The target is the tail collar domain from Rivihabitans pingtungensis.

Target sequence: MEAFIGTIMPWAGNYVPQGWLACDGATYSFMQQSQFQALYAVIGNTYGGSSAAQTFAVPDLRGRVPMGAGNALRPGTVTTLSVGAGTTQLPALAVNYIICYNGLFPMRDD

Starting binder: ELKELPDEELDRFMRLFFQFVYLYQQKNGFKFEFESFSSLSPGESANDNLLRNMERFRREAERLGEVPQEFLNIFEEYKRLRRQ

Predicted structure:
């Protein structure tokens, strides 16, 4: 599968495919682990890490629902959703989430 | 005296430079290896490391021909901000 670097998708397979990482909040050194340099260029420190330490993190989607970001809720923000009264429950199914670090580089305008 | 850019601005320039180098290498078959923190310069900051790697890229590009304008735009703006 050819994906843009930085693509996040649900994944039902037993193993994370080559070129992908689990969205588990792990921090990586892009100077020591050069295979992740392109992913760093795409997502930066949005989900953690520090440019001063030359690190970045992948999103942590374990136990979380991804939602649309915008000016009111910036990418990387961890929040909670209110869903009715306190005894209300929503049916859910846990799937793994993965992020692409090896694929097509997403080109930017200018 | 050079200003230490805060993490957000440093992140922006690191990403611009890494993106530029990644794409440039693919297009031209050129290899550029980023150098980590120098043990010969104790206390080198990530800002200083970025500057050093940009200078290394400029020297290598000059040796092989012409320094790409896209790189110079990134490099000169970074240096301008470091001098404020």
């Amino acid at each position: 599968m050819e994906a843009f670097i930085g693509t996040i998708m649900p994944w039902a397979g037993n193993y994370v495919p080559q070129g992908w990482l689990a969205c588990d909040g792990a921090t990586y050194s892009f100077m020591q682990q050069s295979q992740f340099q392109a992913l760093y260029a795409v997502i930066g420190n949005t989900y953690g890490g520090s440019s001063a330490a030359q690190t970045f993190a992948v999103p942590d989607l374990r136990g979380r629902v991804p939602m649309g970001a915008g000016n009111a809720l910036r990418p990387g923000t961890v929040t909670t959703l209110s869903v009715g009264a306190g005894t209300t429950q929503l049916p859910a199914l846990a799937v793994n989430y993965i992020i692409c670090y090896n694929g097509l580089f997403p080109m930017r305008d200018d | 005296e050079l200003k230490e850019l805060p993490d957000e601005e440093l992140d922006r320039f690191m990403r611009l430079f890494f993106q530029f180098v990644y794409l440039y290498q693919q297009k031209n078959g050129f290899k550029f290896e980023f150098e980590s923190f120098s043990s010969l310069s104790p206390g080198e900051s990530a800002n200083d490391n970025l500057l050093r790697n940009m200078e290394r890229f400029r020297r290598e590009a000059e040796r092989l021909g012409e320094v790409p304008q896209e790189f110079l735009n990134i490099f000169e703006e970074y240096k301008r901000l470091r001098r404020q």

Every structure and outcome here was predicted by a computational model, and though plausible, none has been checked by experiment.

## Trial 1: Position 11

We began with asparagine in place of Asp11, which sat on the binder's first helix, hydrogen-bonding to target Tyr40 and Ser51 and touching Asn45. This ranked lower, so the starting binder remained our working design. Of those contacts, asparagine kept only the Ser51 bond. The two side chains are nearly the same size, so the carboxylate probably mattered.

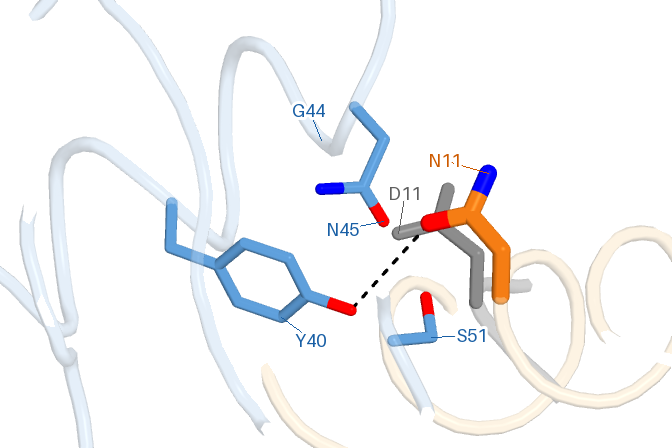
Asparagine (orange) in place of Asp11 (gray), with target Tyr40, Asn45 and Ser51 in blue. Dashes in these pictures mark polar contacts in a single prediction; the text goes by what most predictions agree on, which may be fewer bonds.

## Trial 2: Position 37

Next came valine in place of Phe37, a binder loop residue resting against target Gln54. The variant ranked higher and became the working design. Valine only grazed Gln54, but binder Ser36 met target Met31, binder Ala46 reached Gln54, and binder Glu70 formed a salt bridge with target Arg108. Perhaps a smaller side chain let the loop settle better.

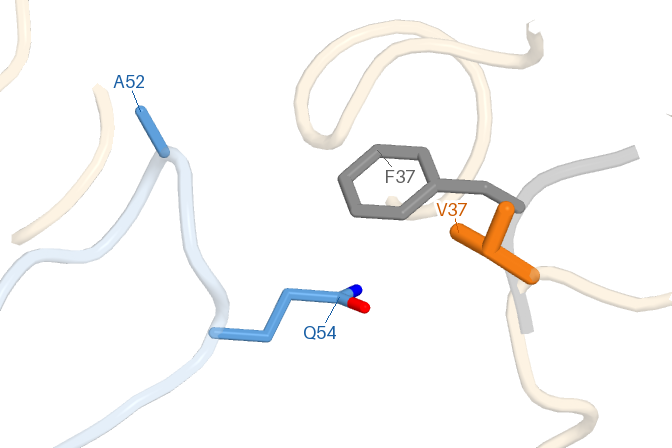
Valine in place of Phe37, beside target Ala52 and Gln54.

## Trial 3: Positions 7 and 14

The first helix received tyrosine in place of Asp7 and valine in place of Met14. The aspartate had hydrogen-bonded along the target's Ser50–Ala52 stretch, while the methionine lay against target Phe30 and Tyr40. The pair ranked far lower and was dropped. Tyrosine touched Ala52 without making those bonds, and valine scarcely reached Phe30. Either loss could have been responsible.

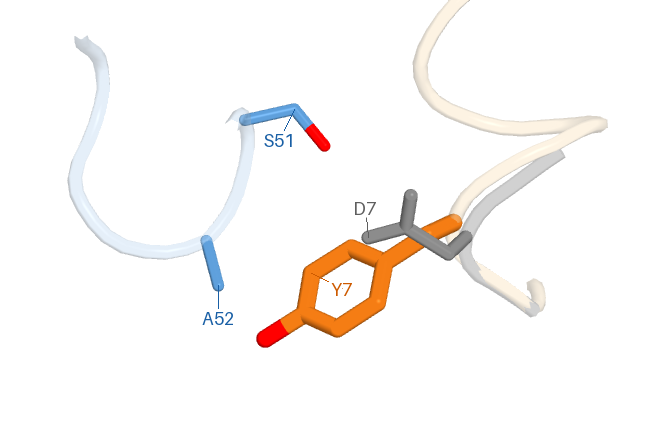
Tyrosine in place of Asp7 near target Ser51 and Ala52, with the old binder overlaid on the new pose.

## Trial 4: Positions 7 and 11

What about glutamate in place of both Asp7 and Asp11? The former bonded to target Ser50 through Ala52, the latter to target Tyr40 and Ser51. Together they ranked higher, and both were carried forward. Binder Glu7 preserved its bonds, while Glu11 lay along target Gly44 and Asn45, bonding to the Asn45 backbone instead. Extra reach with unchanged charge may have suited this surface, though neither mutation was tested alone.

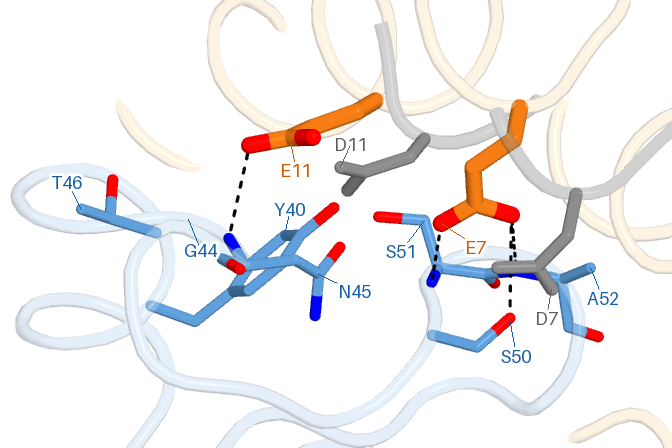
Glutamates in place of Asp7 and Asp11, with target Gly44, Asn45 and Ser50 through Ala52.

## Trial 5: Positions 10 and 11

Here we had arginine in place of both Leu10, which touched target Ser51 and Ala52, and Glu11, the partner of target Asn45. The result ranked far lower. The binder shifted, Arg10 only brushed the target, and Arg11 bonded to the backbone of target Ala41. Binder Glu7 lost its bonds to target Ser50 and Ser51, suggesting that the long, positive side chains had displaced this end of the helix.

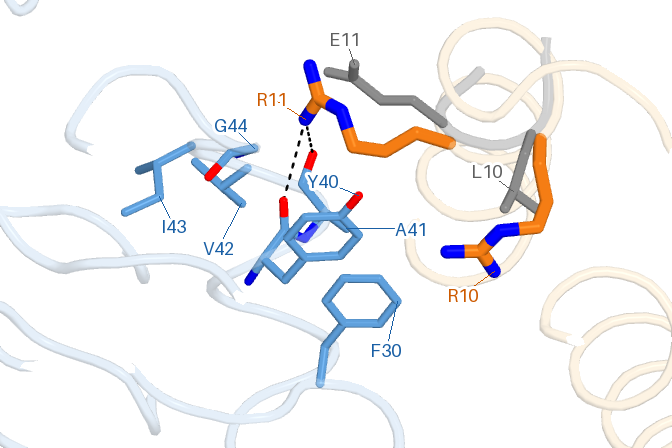
Arginines in place of Leu10 and Glu11 near target Phe30, Tyr40 and Ala41, with the old binder overlaid.

## Trial 6: Positions 7, 10 and 11

This trial combined leucine in place of Glu7, alanine in place of Leu10 and arginine in place of Glu11. Those residues had covered target Gly44, Asn45 and Ser50 through Ala52. It ranked far below the working design. In an altered pose, leucine met target Phe30, Tyr40 and Ser51, alanine found no lasting partner, and arginine again bonded to target Ala41. Removing both acids plausibly unmoored the helix.

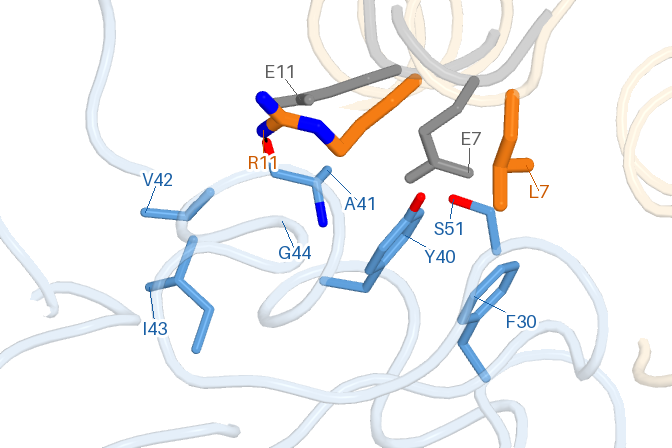
Leucine in place of Glu7 and arginine in place of Glu11 near target Phe30, Tyr40 and Ala41, with the old binder overlaid.

## Trial 7: Positions 15 and 49

Then came phenylalanine in place of Arg15 and, on the second helix, glycine in place of Asn49. The arginine had bonded to the backbone of target Ala41 and Val42, the asparagine to target Gln54. The design ranked far lower. The binder moved, leaving phenylalanine against target Phe105 and Arg108, and glycine hardly in contact. Neither replacement offers side-chain hydrogen bonds, which may explain the decline.

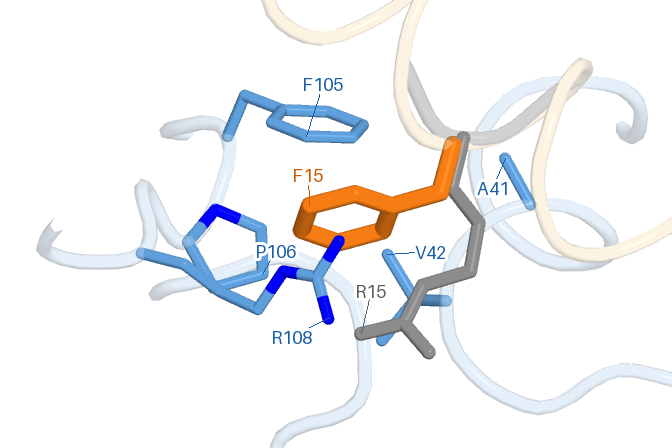
Phenylalanine in place of Arg15 near target Ala41, Phe105 and Arg108, with the old binder overlaid.

## Trial 8: Position 11

The sole mutation was glutamine in place of Glu11, which lay along target Gly44 and Asn45. It ranked far lower. Glutamine bonded to the backbone of target Ala41 and Val42, and the shifted pose brought binder Arg15 near target Arg108, another positive charge. As in the first trial, an amide had replaced an acid of similar shape, so the carboxylate seemed to be the important feature.

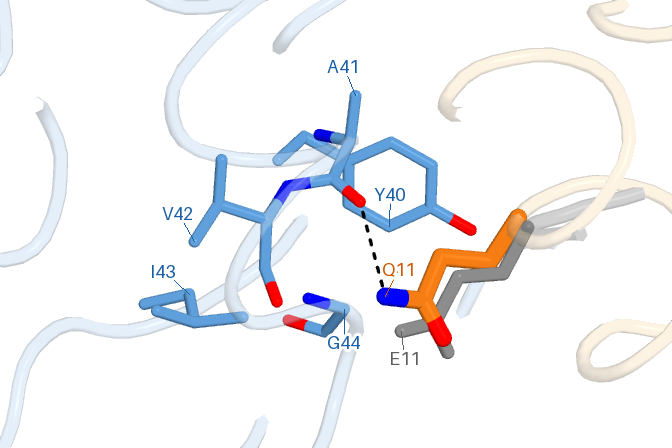
Glutamine in place of Glu11 near target Tyr40, Ala41 and Val42, with the old binder overlaid.

## Trial 9: Positions 11, 22 and 35

We then saw lysine in place of Glu11, arginine in place of Tyr22 and tyrosine in place of Glu35. Binder Glu11 had held target Asn45, Tyr22 had contacted target Ile5, Ala38 and Phe105, and Glu35 had skimmed target Met31. This combination ranked far lower. The model could not place the binder reliably, so there were no trustworthy contacts to explain why.

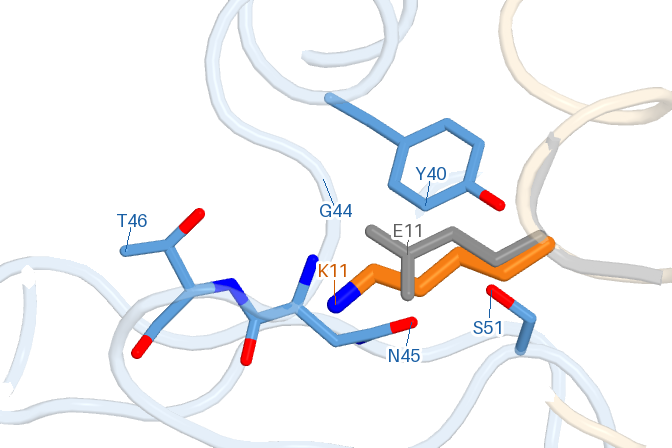
Lysine in place of Glu11, laid onto the earlier pose near target Tyr40, Gly44 and Asn45.

## Trial 10: Positions 10 and 11

Serine in place of Leu10 arrived with tryptophan in place of Glu11. The leucine had leaned on target Ser51 and Ala52, the glutamate on target Gly44 and Asn45. The variant ranked far lower, and its placement was uncertain. Trading an acid for a bulky ring may have hurt, but the structure could not settle that.

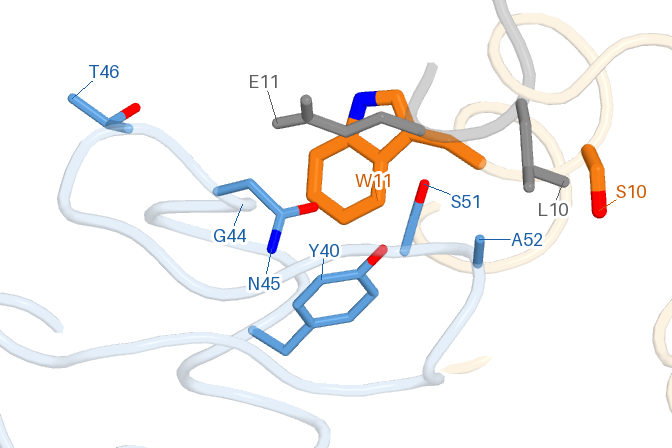
Serine in place of Leu10 and tryptophan in place of Glu11, with target Asn45, Ser51 and Ala52.

## Trial 11: Positions 11 and 23

This variant carried methionine in place of Glu11, beside target Asn45, and asparagine in place of Leu23, which nestled against target Phe105 and Met107. It ranked far lower. As the pose changed, methionine moved to target Tyr40 and Ala41, and asparagine retained only Met107. Both a hydrogen bond and a hydrophobic contact were gone, and each may have contributed.

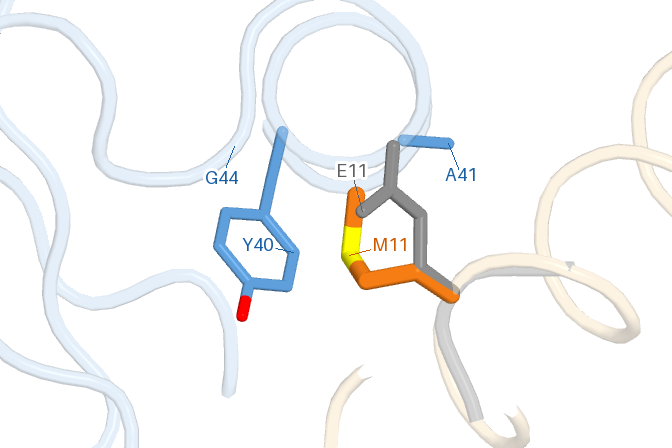
Methionine in place of Glu11 near target Tyr40, Ala41 and Gly44, with the old binder overlaid.

## Trial 12: Positions 11, 35 and 46

Next was methionine in place of each of Glu11, Glu35 and Ala46, which had respectively bonded to target Asn45, grazed Met31 and touched Ala52. The set ranked far below the working design. Binder Met46 reached target Phe30, Met31, Tyr40 and Ser51, but the pose shifted and binder Glu7 let go of target Ser50. Added hydrophobic contact apparently could not compensate for the disrupted polar contacts.

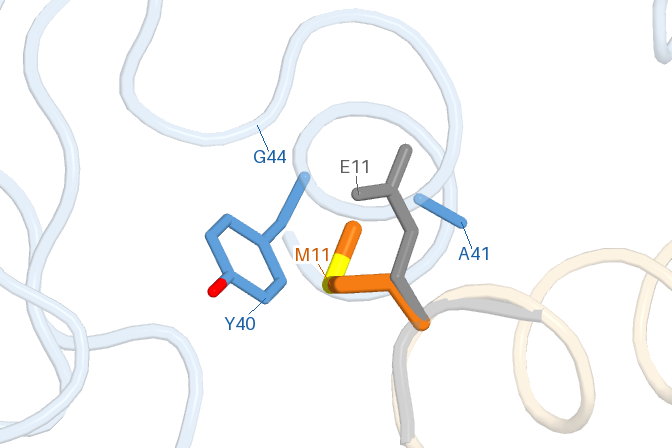
Methionine in place of Glu11 beside target Tyr40 and Ala41, with the old binder overlaid.

## Trial 13: Positions 30, 38 and 49

The binder received valine in place of Phe30, glutamate in place of Ser38 and valine in place of Asn49. The first two were loop residues without persistent target contacts, and the third bonded to target Gln54. This ranked higher, giving us a new working design. Binder Val49 gave up that bond, but binder Glu38 bonded to target Gln32, and the backbone of binder Glu35 to Gln54. The loop may have fitted better, though no single mutation could take the credit.

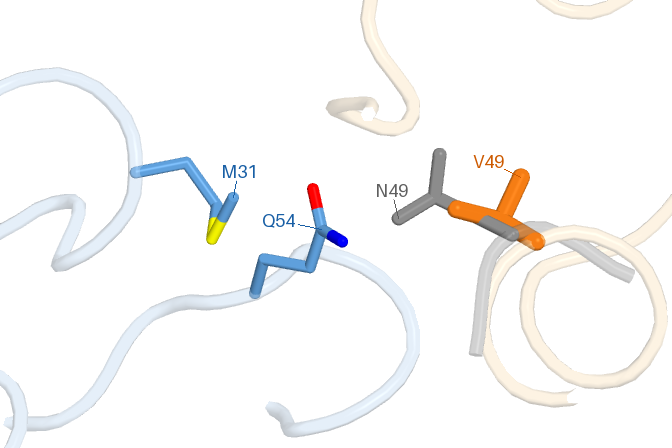
Valine in place of Asn49, with target Met31 and Gln54.

## Trial 14: Position 23

How did tryptophan fare in place of Leu23, against target Phe105 and Met107? It ranked far lower. The ring kept only Met107, and contacts rearranged along the helix, with binder Tyr22 losing target Ile5 and binder Phe18 losing target Met31. Tryptophan was probably too bulky for this patch.

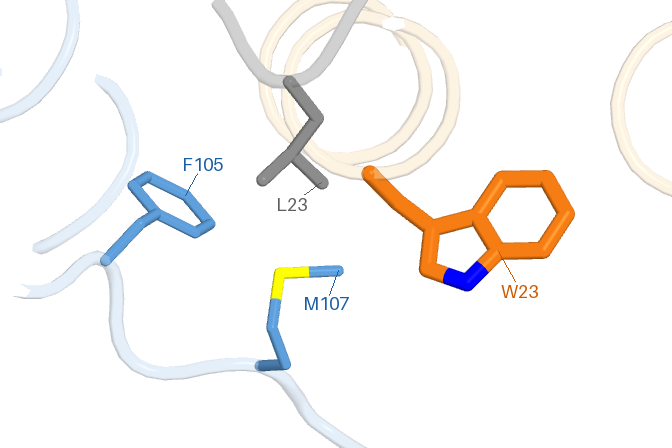
Tryptophan in place of Leu23, with target Phe105 and Met107.

## Trial 15: Position 14

Arginine in place of Met14 changed a side chain lying against target Phe30, Tyr40 and Ser51. The mutant ranked far lower. Arginine kept Phe30 and bonded to Ser51, but lost Tyr40, while binder Glu7 lost its bonds to target Ser50 and Ser51. A charge seemed poorly suited to this largely aromatic site.

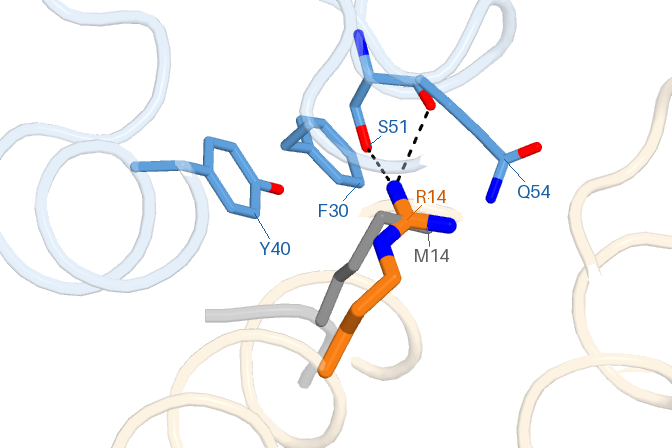
Arginine in place of Met14, with target Phe30, Tyr40 and Ser51.

## Trial 16: Positions 15, 18 and 53

Here we had alanine in place of Arg15, tryptophan in place of Phe18 and glutamine in place of Asn53. The arginine had bonded to target Ala41 and Val42, the phenylalanine sat among target Phe30, Met31, Gln37 and Tyr40, and the asparagine brushed target Gln54. The trio ranked far lower. Tryptophan kept the same partners and glutamine stayed peripheral, but alanine merely touched Ala41. Losing arginine's bonds was a likely cause, although that mutation was never isolated.

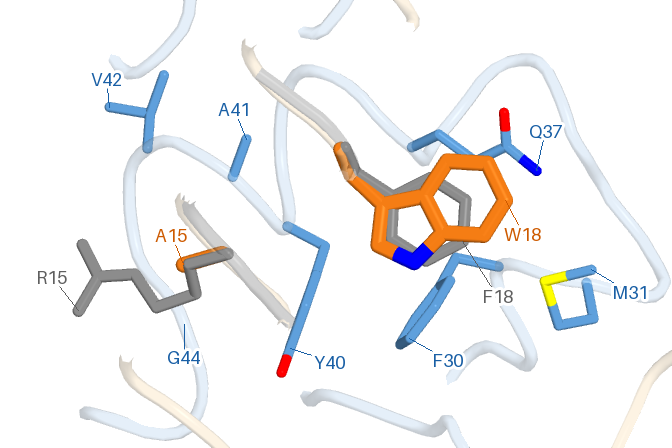
Alanine in place of Arg15 and tryptophan in place of Phe18, with target Phe30, Tyr40, Ala41 and Val42.

## What the predictions favored

The best design came from trial 13 and ranked far higher than the start, with a confidently predicted interface. Its new residues were Glu7, Glu11, Val30, Val37, Glu38 and Val49.

Final binder: ELKELPEEELERFMRLFFQFVYLYQQKNGVKFEFESVESLSPGESANDVLLRNMERFRREAERLGEVPQEFLNIFEEYKRLRRQ

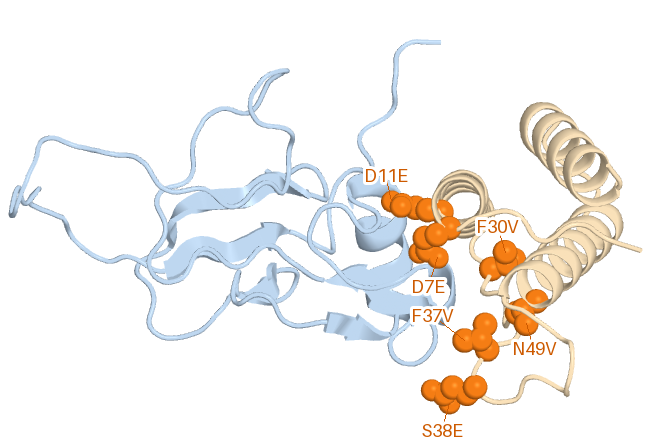
The final complex, with the target pale blue, the binder pale orange and the mutated side chains as orange spheres.

The binder's first helix carried most of the modelled interface. The predictions favored acids at positions 7 and 11, best as a glutamate pair, bonding to target Ser50 through Ala52 and to Asn45. They also favored keeping binder Arg15 against the backbone of target Ala41 and Val42.

Around these belonged hydrophobic and aromatic binder residues: Leu10 by target Ala52, Met14 and Phe18 against target Phe30 and Tyr40, and Tyr22 and Leu23 by target Phe105. In the binder's loop, the model preferred valine to phenylalanine at 37, and the best design added hydrogen bonds to target Gln32 and Gln54.

The changes to avoid, on these predictions, were arginine at binder position 14, tryptophan at 23 and, most consistently, removing the acid at 11: every variant without it ranked lower.